The target is a rhodanese-related sulfurtransferase from Flavobacteriaceae.

Target sequence: MRSLLSVLIINLFFSCTNAQEDKSISTIALKKIVSKNNIQLLDVRTPKEIDEGYIIGARFANFYDKDFYKNASSQLDKSKPVYLYCRSGKRSEKSAKILQENGFVTFNVIGGYNQWKKENN

Starting nanobody, numbered sequentially along the chain: QVQLQESGGGLVQAGDSLRLSCTTSGSTDDIAAVGWFRQAPGEEREFGASISDSGSTKYADSVKGRFTISRDNAKNTVYLQMNSLKAEDTAVYYCAASDYDELDAAMEVDYWGQGTQVTVSS

A model of the two together, with the target as the first chain:
């Protein structure tokens, strides 16, 4: 009786443990937040891509850099969300998983800088 | 999803030429470069060549001057012309696509083809 109940409680607790969910934000919603708040916005593109344009207020850490996590985390506060973008969303999705594995709460910007440019031309 | 279909592999003699093709299909709007990597048995995938959406090309030192990458946008096809083939060119050749326009490393690849075997006999 007690051992069966303990197994059920353990199974229920294991059922309540959630993997981190991938969270995302549109460029439209991002634009509203950036204009009103000082948020943690991370551009994970290369320096060459950044030289051609970026979202004002972004911090930078190149995803392809071997020291990506060290470079990114040194600029970020774990107590606040991190908003991530790249060119199209592929690199920022991968970057978000690395940061999430290290205790950050992250939002990936859907469509990346390509979509941002379309909306801010 | 992006699909990459390679063709043109086969068995050739040293000194021969071979032309590989890679056709892209699916959700290709964010692809900025297509290229070729190769893997000899027991080795890691090695960069061969790439071409960006602007037409800029990159080559590994081991193939420069012998291989030429080109694109036919009307056919959504990237070609690898391989001349003066050597036994050390024997490998599985993989088409690769990336949202990064300076593709030259495996970690930068977003989509891989199934691979096509190239065997160069002496």
């Amino acid at each position: 009786m007690r051992s069966l109940l303990s197994v059920l409680i353990i199974n229920l607790f294991f059922s309540c443990t959630n993997a981190q969910e991938d969270k995302s934000i549109s460029t439209i919603a991002l634009k509203k937040i950036v204009s009103k708040n000082n948020i943690q916005l991370l551009d994970v593109r290369t320096p060459k891509e950044i030289d051609e344009g970026y979202i004002i207020g972004a911090r930078f850490a190149n995803f392809y850099d071997k020291d990506f996590y060290k470079n990114a985390s040194s600029q970020l506060d774990k107590s606040k969300p991190v908003y991530l973008y790249c060119r199209s969303g592929k690199r920022s999705e991968k970057s978000a998983k690395i940061l999430q594995e290290n205790g950050f709460v992250t939002f990936n910007v859907i469509g990346g800088y390509n979509q941002w440019k379309k909306e801010n031309n | 999803q992006v699909q990459l279909q390679e063709s043109g592999g086969g068995l050739v003699q040293a000194g021969d030429s071979l032309r590989l093709s890679c056709t892209t299909s699916g959700s290709t709007d964010d692809i900025a470069a297509v290229g070729w990597f190769r893997q000899a048995p027991g080795e890691e995938r090695e960069f061969g060549a790439s071409i960006s959406d602007s037409g800029s090309t990159k080559y590994a030192d081991s193939v420069k001057g012998r291989f030429t990458i080109s694109r036919d946008n009307a056919k959504n096809t990237v070609y690898l012309q391989m001349n003066s083939l050597k036994a050390e060119d024997t490998a599985v050749y993989y088409c690769a696509a990336s949202d990064y326009d300076e593709l030259d490393a495996a970690m930068e690849v977003d989509y891989w083809g199934q691979g096509t075997q190239v065997t160069v006999s002496s």

All structures and effects on binding described here are computed predictions, and none has been measured.

## Step 1: Glu108Ser

Relative to the starting design, which is the first incumbent, Glu108Ser reduces predicted binding. Glu108, in the binder's CDR3, rests against Tyr64 in a target loop, whereas the serine variant cannot be placed reliably on the target. Serine may be too short to reach the aromatic ring. The mutation is not kept.

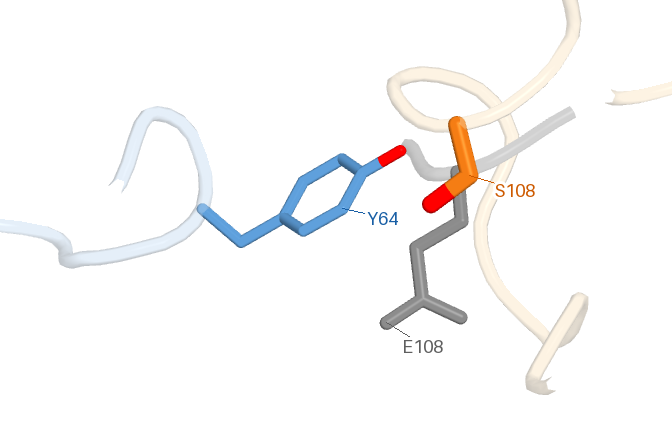
Glu108Ser beside target Tyr64, with the old side chain in gray, the new one in orange and target residues in blue. Here and below, any dashes link polar atoms that lie close in one sampled model; the text follows the consensus of the predictions, so the two can differ.

## Step 2: Asp53Glu + Glu108Trp

Swapped into the incumbent, Asp53Glu + Glu108Trp severely impairs predicted binding. Asp53, in CDR2, forms a salt bridge with target Arg87, and glutamate keeps that charge on a longer arm. Tryptophan puts a rigid, bulky ring where Glu108 meets target Tyr64. No dependable complex emerges, and either mutation could be responsible. Both are dropped.

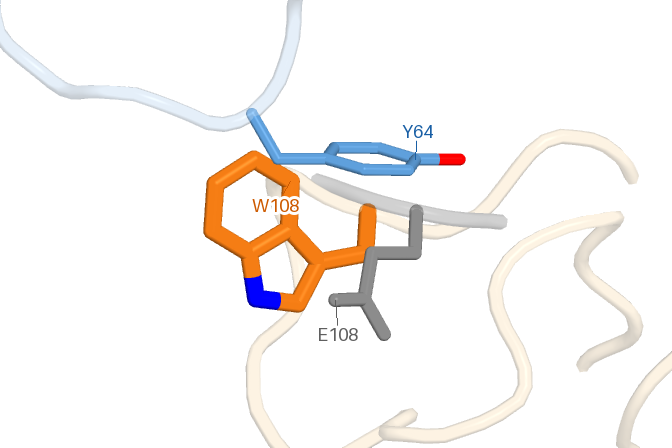
The Glu108Trp mutation beside target Tyr64.

## Step 3: Tyr100Arg + Glu108Tyr

As a result of Tyr100Arg + Glu108Tyr, predicted affinity falls sharply. Tyr100, in CDR3, lies against target Thr46, Glu49 and Tyr64. Arginine could in principle pair with Glu49, but it gives up the aromatic ring and, with Glu108 also replaced, makes the binder more positive opposite a largely basic surface. The variant's placement is uncertain, so these remain conjectures. The incumbent stands.

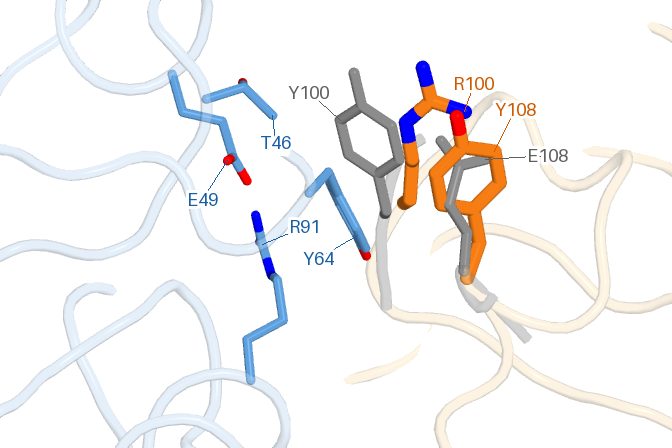
Tyr100Arg + Glu108Tyr with target Thr46, Glu49, Tyr64 and Arg91.

## Step 4: Met107Arg

The Met107Arg variant leaves predicted binding essentially where the incumbent has it. Met107, in CDR3, leans on target Tyr64, while arginine hydrogen-bonds to that residue's backbone. A polar contact appears to replace a nonpolar one at roughly equal value, suggesting some latitude here. Methionine is retained.

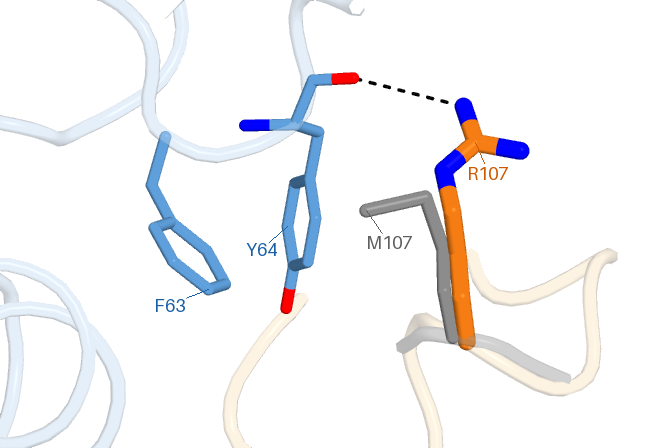
Met107Arg next to target Phe63 and Tyr64.

## Step 5: Asp99His + Tyr111Asp

Introduced into the incumbent, Asp99His + Tyr111Asp greatly weakens modelled binding. Both positions belong to CDR3. On the target, Asp99 makes a backbone hydrogen bond with Arg87, hydrogen-bonds to Ser88, touches Lys90 and forms a salt bridge with Arg91. Binder Tyr111 lies along Lys90 and hydrogen-bonds to it. The variant has no well-defined binding mode. Losing an acid from such basic surroundings is a plausible cause, though the loss of tyrosine may also matter. Neither mutation is kept.

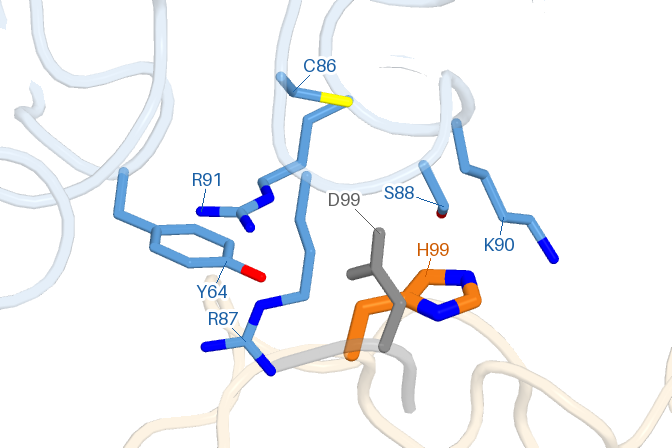
Asp99His among target Tyr64, Cys86, Arg87, Ser88, Lys90 and Arg91.

## Step 6: Asp29Ser + Asp30Trp

With Asp29Ser + Asp30Trp, predicted affinity increases. In CDR1, position 29 has no persistent target contact as either residue. Asp30 touches target Ser88 and hydrogen-bonds to Asn114 and, through a backbone interaction, Arg87. Trp30 instead settles against target Lys90, and the hydrogen bond from binder Tyr111 to that lysine disappears.

An indole ring suits the long aliphatic stem of lysine, which may outweigh the lost polar contacts, although a contribution from Ser29 cannot be excluded. The double mutant becomes the incumbent.

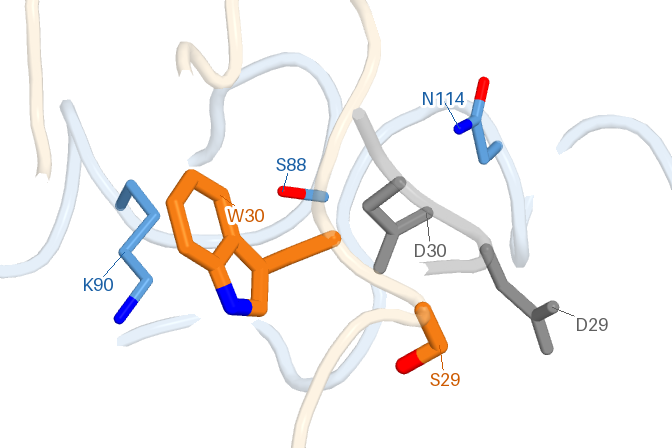
Asp29Ser + Asp30Trp with target Ser88, Lys90 and Asn114.

## Step 7: Glu108Leu + Val109Gln

Relative to the incumbent, the Glu108Leu + Val109Gln variant reduces predicted binding drastically. In CDR3, Glu108 contacts target Tyr64, and Val109 only grazes target Lys94. Leucine might seem a natural partner for an aromatic ring, yet the variant finds no credible position on the target. The old contacts do not explain a loss this large, and both mutations are discarded.

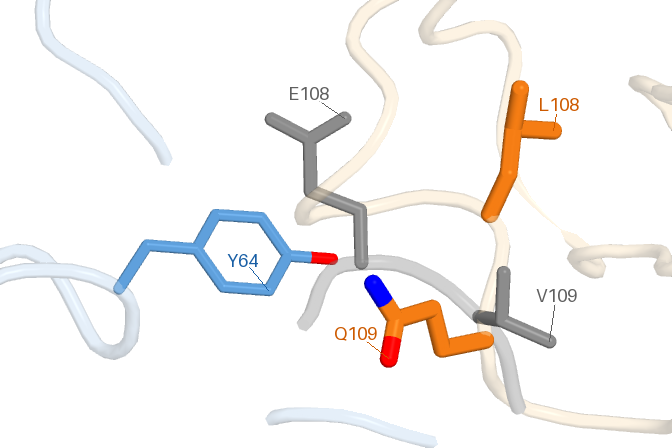
Glu108Leu + Val109Gln laid onto the earlier design's pose, with target Tyr64.

## Step 8: Asp101Glu

Swapped into the incumbent, Asp101Glu boosts predicted binding. Asp101, in CDR3, sits close to the like charge of Glu49 on a target helix. Glu101 has no lasting contact with the target. The gain therefore probably reflects relief of repulsion, with the extra methylene letting the carboxylate move away. The mutation is carried forward.

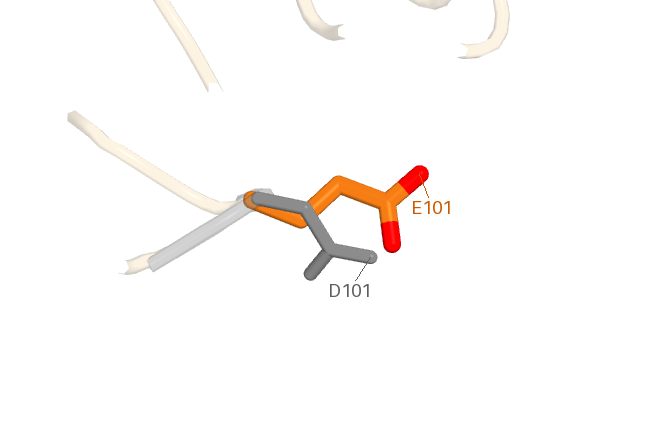
Asp101Glu, with no target residue close enough to be drawn.

## Step 9: Trp30Phe + Tyr100Glu

As a result of Trp30Phe + Tyr100Glu, expected affinity drops steeply. In the incumbent, Trp30 lies on target Lys90 and shows the backbone hydrogen bond to Arg87 seen earlier with Asp30. Phenylalanine is a fairly conservative replacement. Glutamate at 100, however, removes the ring that meets target Thr46, Glu49 and Tyr64 and could repel Glu49. It is the likelier cause, but the pair is tested together and gives no trustworthy complex. The incumbent is unchanged.

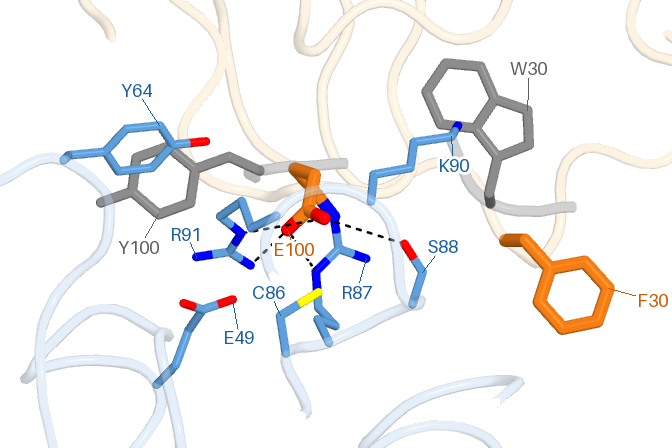
Trp30Phe + Tyr100Glu with target Glu49, Tyr64, Arg87, Ser88, Lys90 and Arg91.

## Step 10: Asp99Ser

The Asp99Ser variant is predicted to bind far more weakly than the incumbent. Asp99 now forms salt bridges with target Arg87 and Arg91, while still hydrogen-bonding to Ser88 and touching Lys90. With serine, the binder has no settled position. This single mutation suggests that a small polar group cannot substitute for the negative charge between the arginines. Aspartate stays.

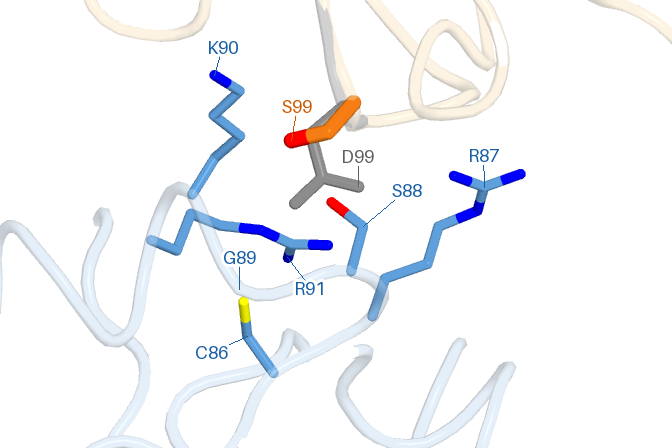
Asp99Ser laid onto the earlier design's pose, with target residues Cys86 through Arg91.

## Step 11: Glu108Lys

Placed in the incumbent, Glu108Lys improves modelled binding. Lysine rests on target Tyr64 just as glutamate does, and the contacts that change are elsewhere. Binder Tyr100 gains a hydrogen bond to target Thr46, binder Glu101 gains a salt bridge with target Lys48, and binder Asp53 loses its salt bridge with target Arg87.

Since either charge is accommodated and serine fares worse, position 108 seems to need a long, flexible chain. Lysine may additionally help the acidic CDR3 settle into a better fit. This variant becomes the incumbent.

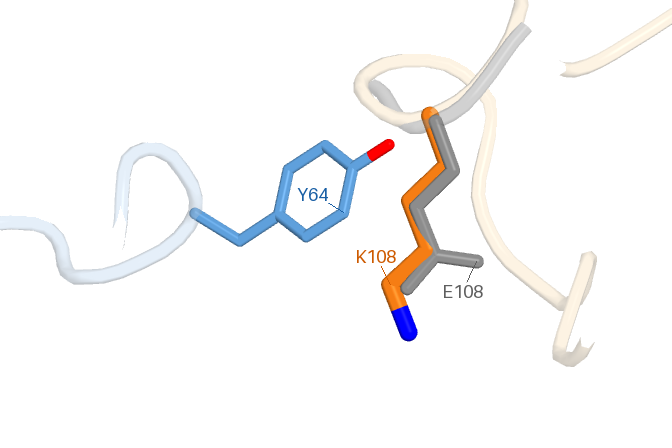
Glu108Lys against target Tyr64.

## Step 12: Asp53Thr + Asp110Tyr

Following Asp53Thr + Asp110Tyr, predicted affinity decreases greatly. Asp53 by now only brushes target Arg87, whereas Asp110, in CDR3, contacts Lys90 and forms a salt bridge with Lys94 on a target helix. The variant cannot be positioned with confidence. Removing the better-engaged acid at 110 is the more probable cause, although it is not tested alone. Both aspartates remain.

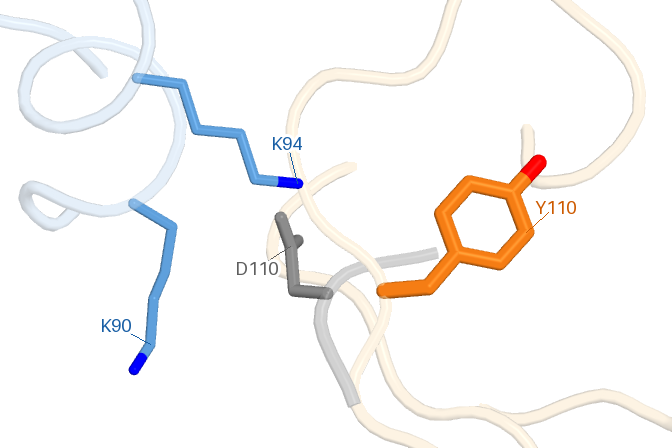
Asp110Tyr laid onto the earlier design's pose, with target Lys90 and Lys94.

## Step 13: Tyr100Leu

What Tyr100Leu does to predicted binding, relative to the incumbent, is reduce it severely. Tyr100 hydrogen-bonds to target Thr46 and fits against Thr46, Glu49, Tyr64 and Arg91. Leucine touches only Thr46 and Tyr64, without the hydrogen bond, and the salt bridge between binder Glu101 and target Lys48 also vanishes. Hydrophobicity alone seems insufficient: the site apparently calls for tyrosine's reach, flat ring and polar tip. Tyrosine is kept.

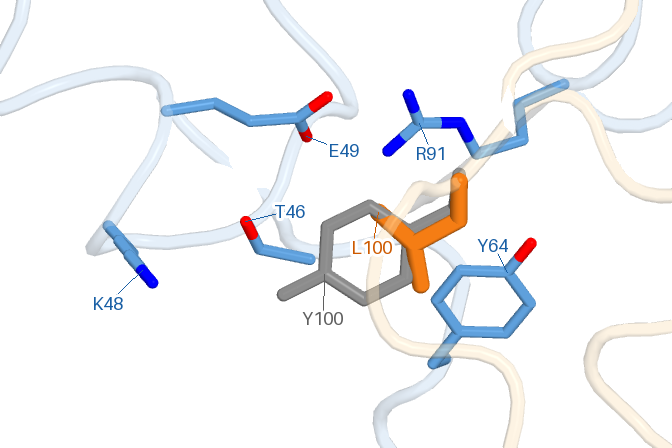
Tyr100Leu among target Thr46, Lys48, Glu49, Tyr64 and Arg91.

## Step 14: Glu102Arg

Swapped into the incumbent, Glu102Arg impairs predicted binding. Glu102, in CDR3, forms a salt bridge with target Lys48. Arginine still touches this lysine but brings a positive charge close to it, and neighboring binder Glu101 loses its own bridge to Lys48. Attraction has presumably turned into repulsion, and the mutation is not adopted.

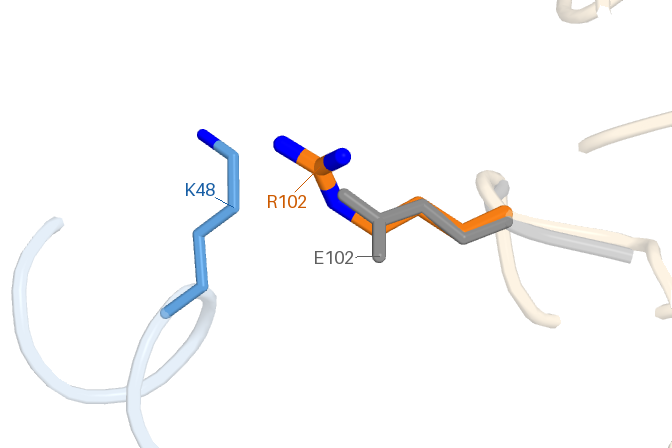
Glu102Arg beside target Lys48.

## Step 15: Ala32Tyr + Asp99Tyr

As a result of Ala32Tyr + Asp99Tyr, computed affinity falls heavily. Ala32, in CDR1, sits against target Arg87, which also pairs with binder Asp99. The mutations add bulky rings around this arginine and remove the charge that engages both it and target Arg91. No reliable complex is obtained, as with the earlier replacements of Asp99. The incumbent is retained.

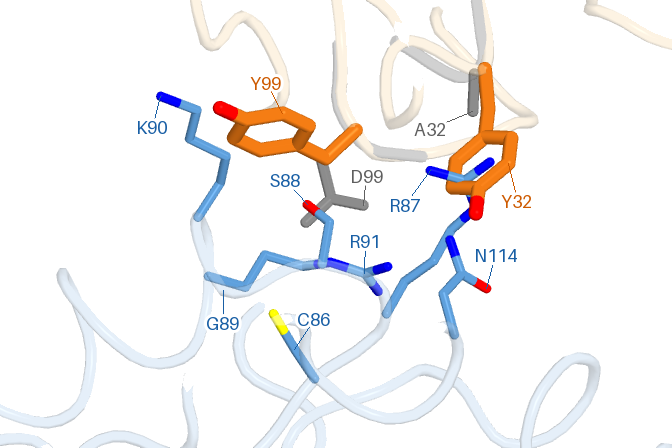
Ala32Tyr + Asp99Tyr laid onto the earlier design's pose, with target Cys86 through Arg91 and Asn114.

## Step 16: Ala32Tyr

Relative to the incumbent, Ala32Tyr alone reduces predicted binding. Tyrosine contacts target Arg87 as alanine does and gains no new partner. The contacts offer no clear explanation, though crowding is possible. The loss is smaller than in the preceding step, implying that Asp99Tyr adds a penalty there. Alanine stays.

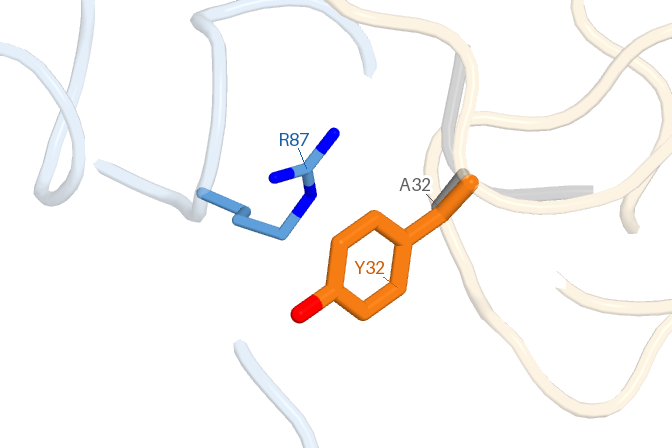
Ala32Tyr against target Arg87.

## The resulting design

The best design is the incumbent from step 11, carrying Asp29Ser + Asp30Trp + Asp101Glu + Glu108Lys. It is predicted to bind far better than the starting nanobody, and its interface is modelled with confidence.

Final sequence: QVQLQESGGGLVQAGDSLRLSCTTSGSTSWIAAVGWFRQAPGEEREFGASISDSGSTKYADSVKGRFTISRDNAKNTVYLQMNSLKAEDTAVYYCAASDYEELDAAMKVDYWGQGTQVTVSS

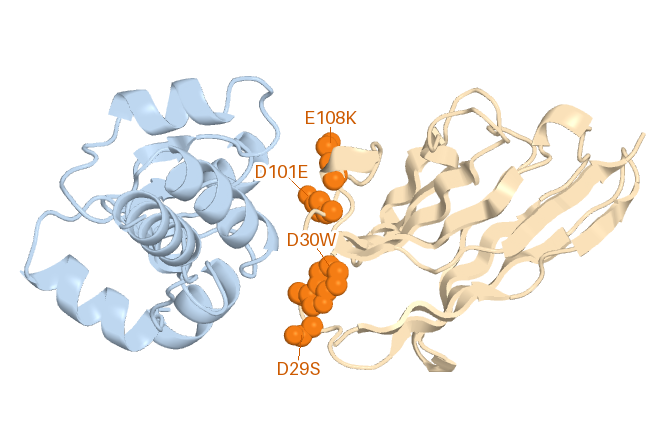
The final complex, with the target in pale blue, the binder in pale orange and side chains that differ from the start as orange spheres.

## What the target asks of a binder

The predictions favor a CDR3 that places acids against the target's basic residues: Asp99 between Arg87 and Arg91, Glu101 and Glu102 at Lys48, and Asp110 at Lys94. The evidence is most direct for Asp99 and Glu102, whose replacement alone weakens predicted binding. They also favor tyrosine at binder position 100, spanning target Thr46, Glu49, Tyr64 and Arg91.

Around this core, long, flexible side chains suit target Tyr64, with methionine or arginine at binder position 107 and preferably lysine at 108. In CDR1, the favored arrangement is Trp30 against target Lys90, tested only together with Ser29, and a small Ala32 beside target Arg87.

The predictions disfavor removing the charge at 99, replacing the ring at 100, shortening 108 to serine and enlarging 32 to tyrosine. They also argue against close like charges, whether Asp101 near target Glu49 or Arg102 near target Lys48.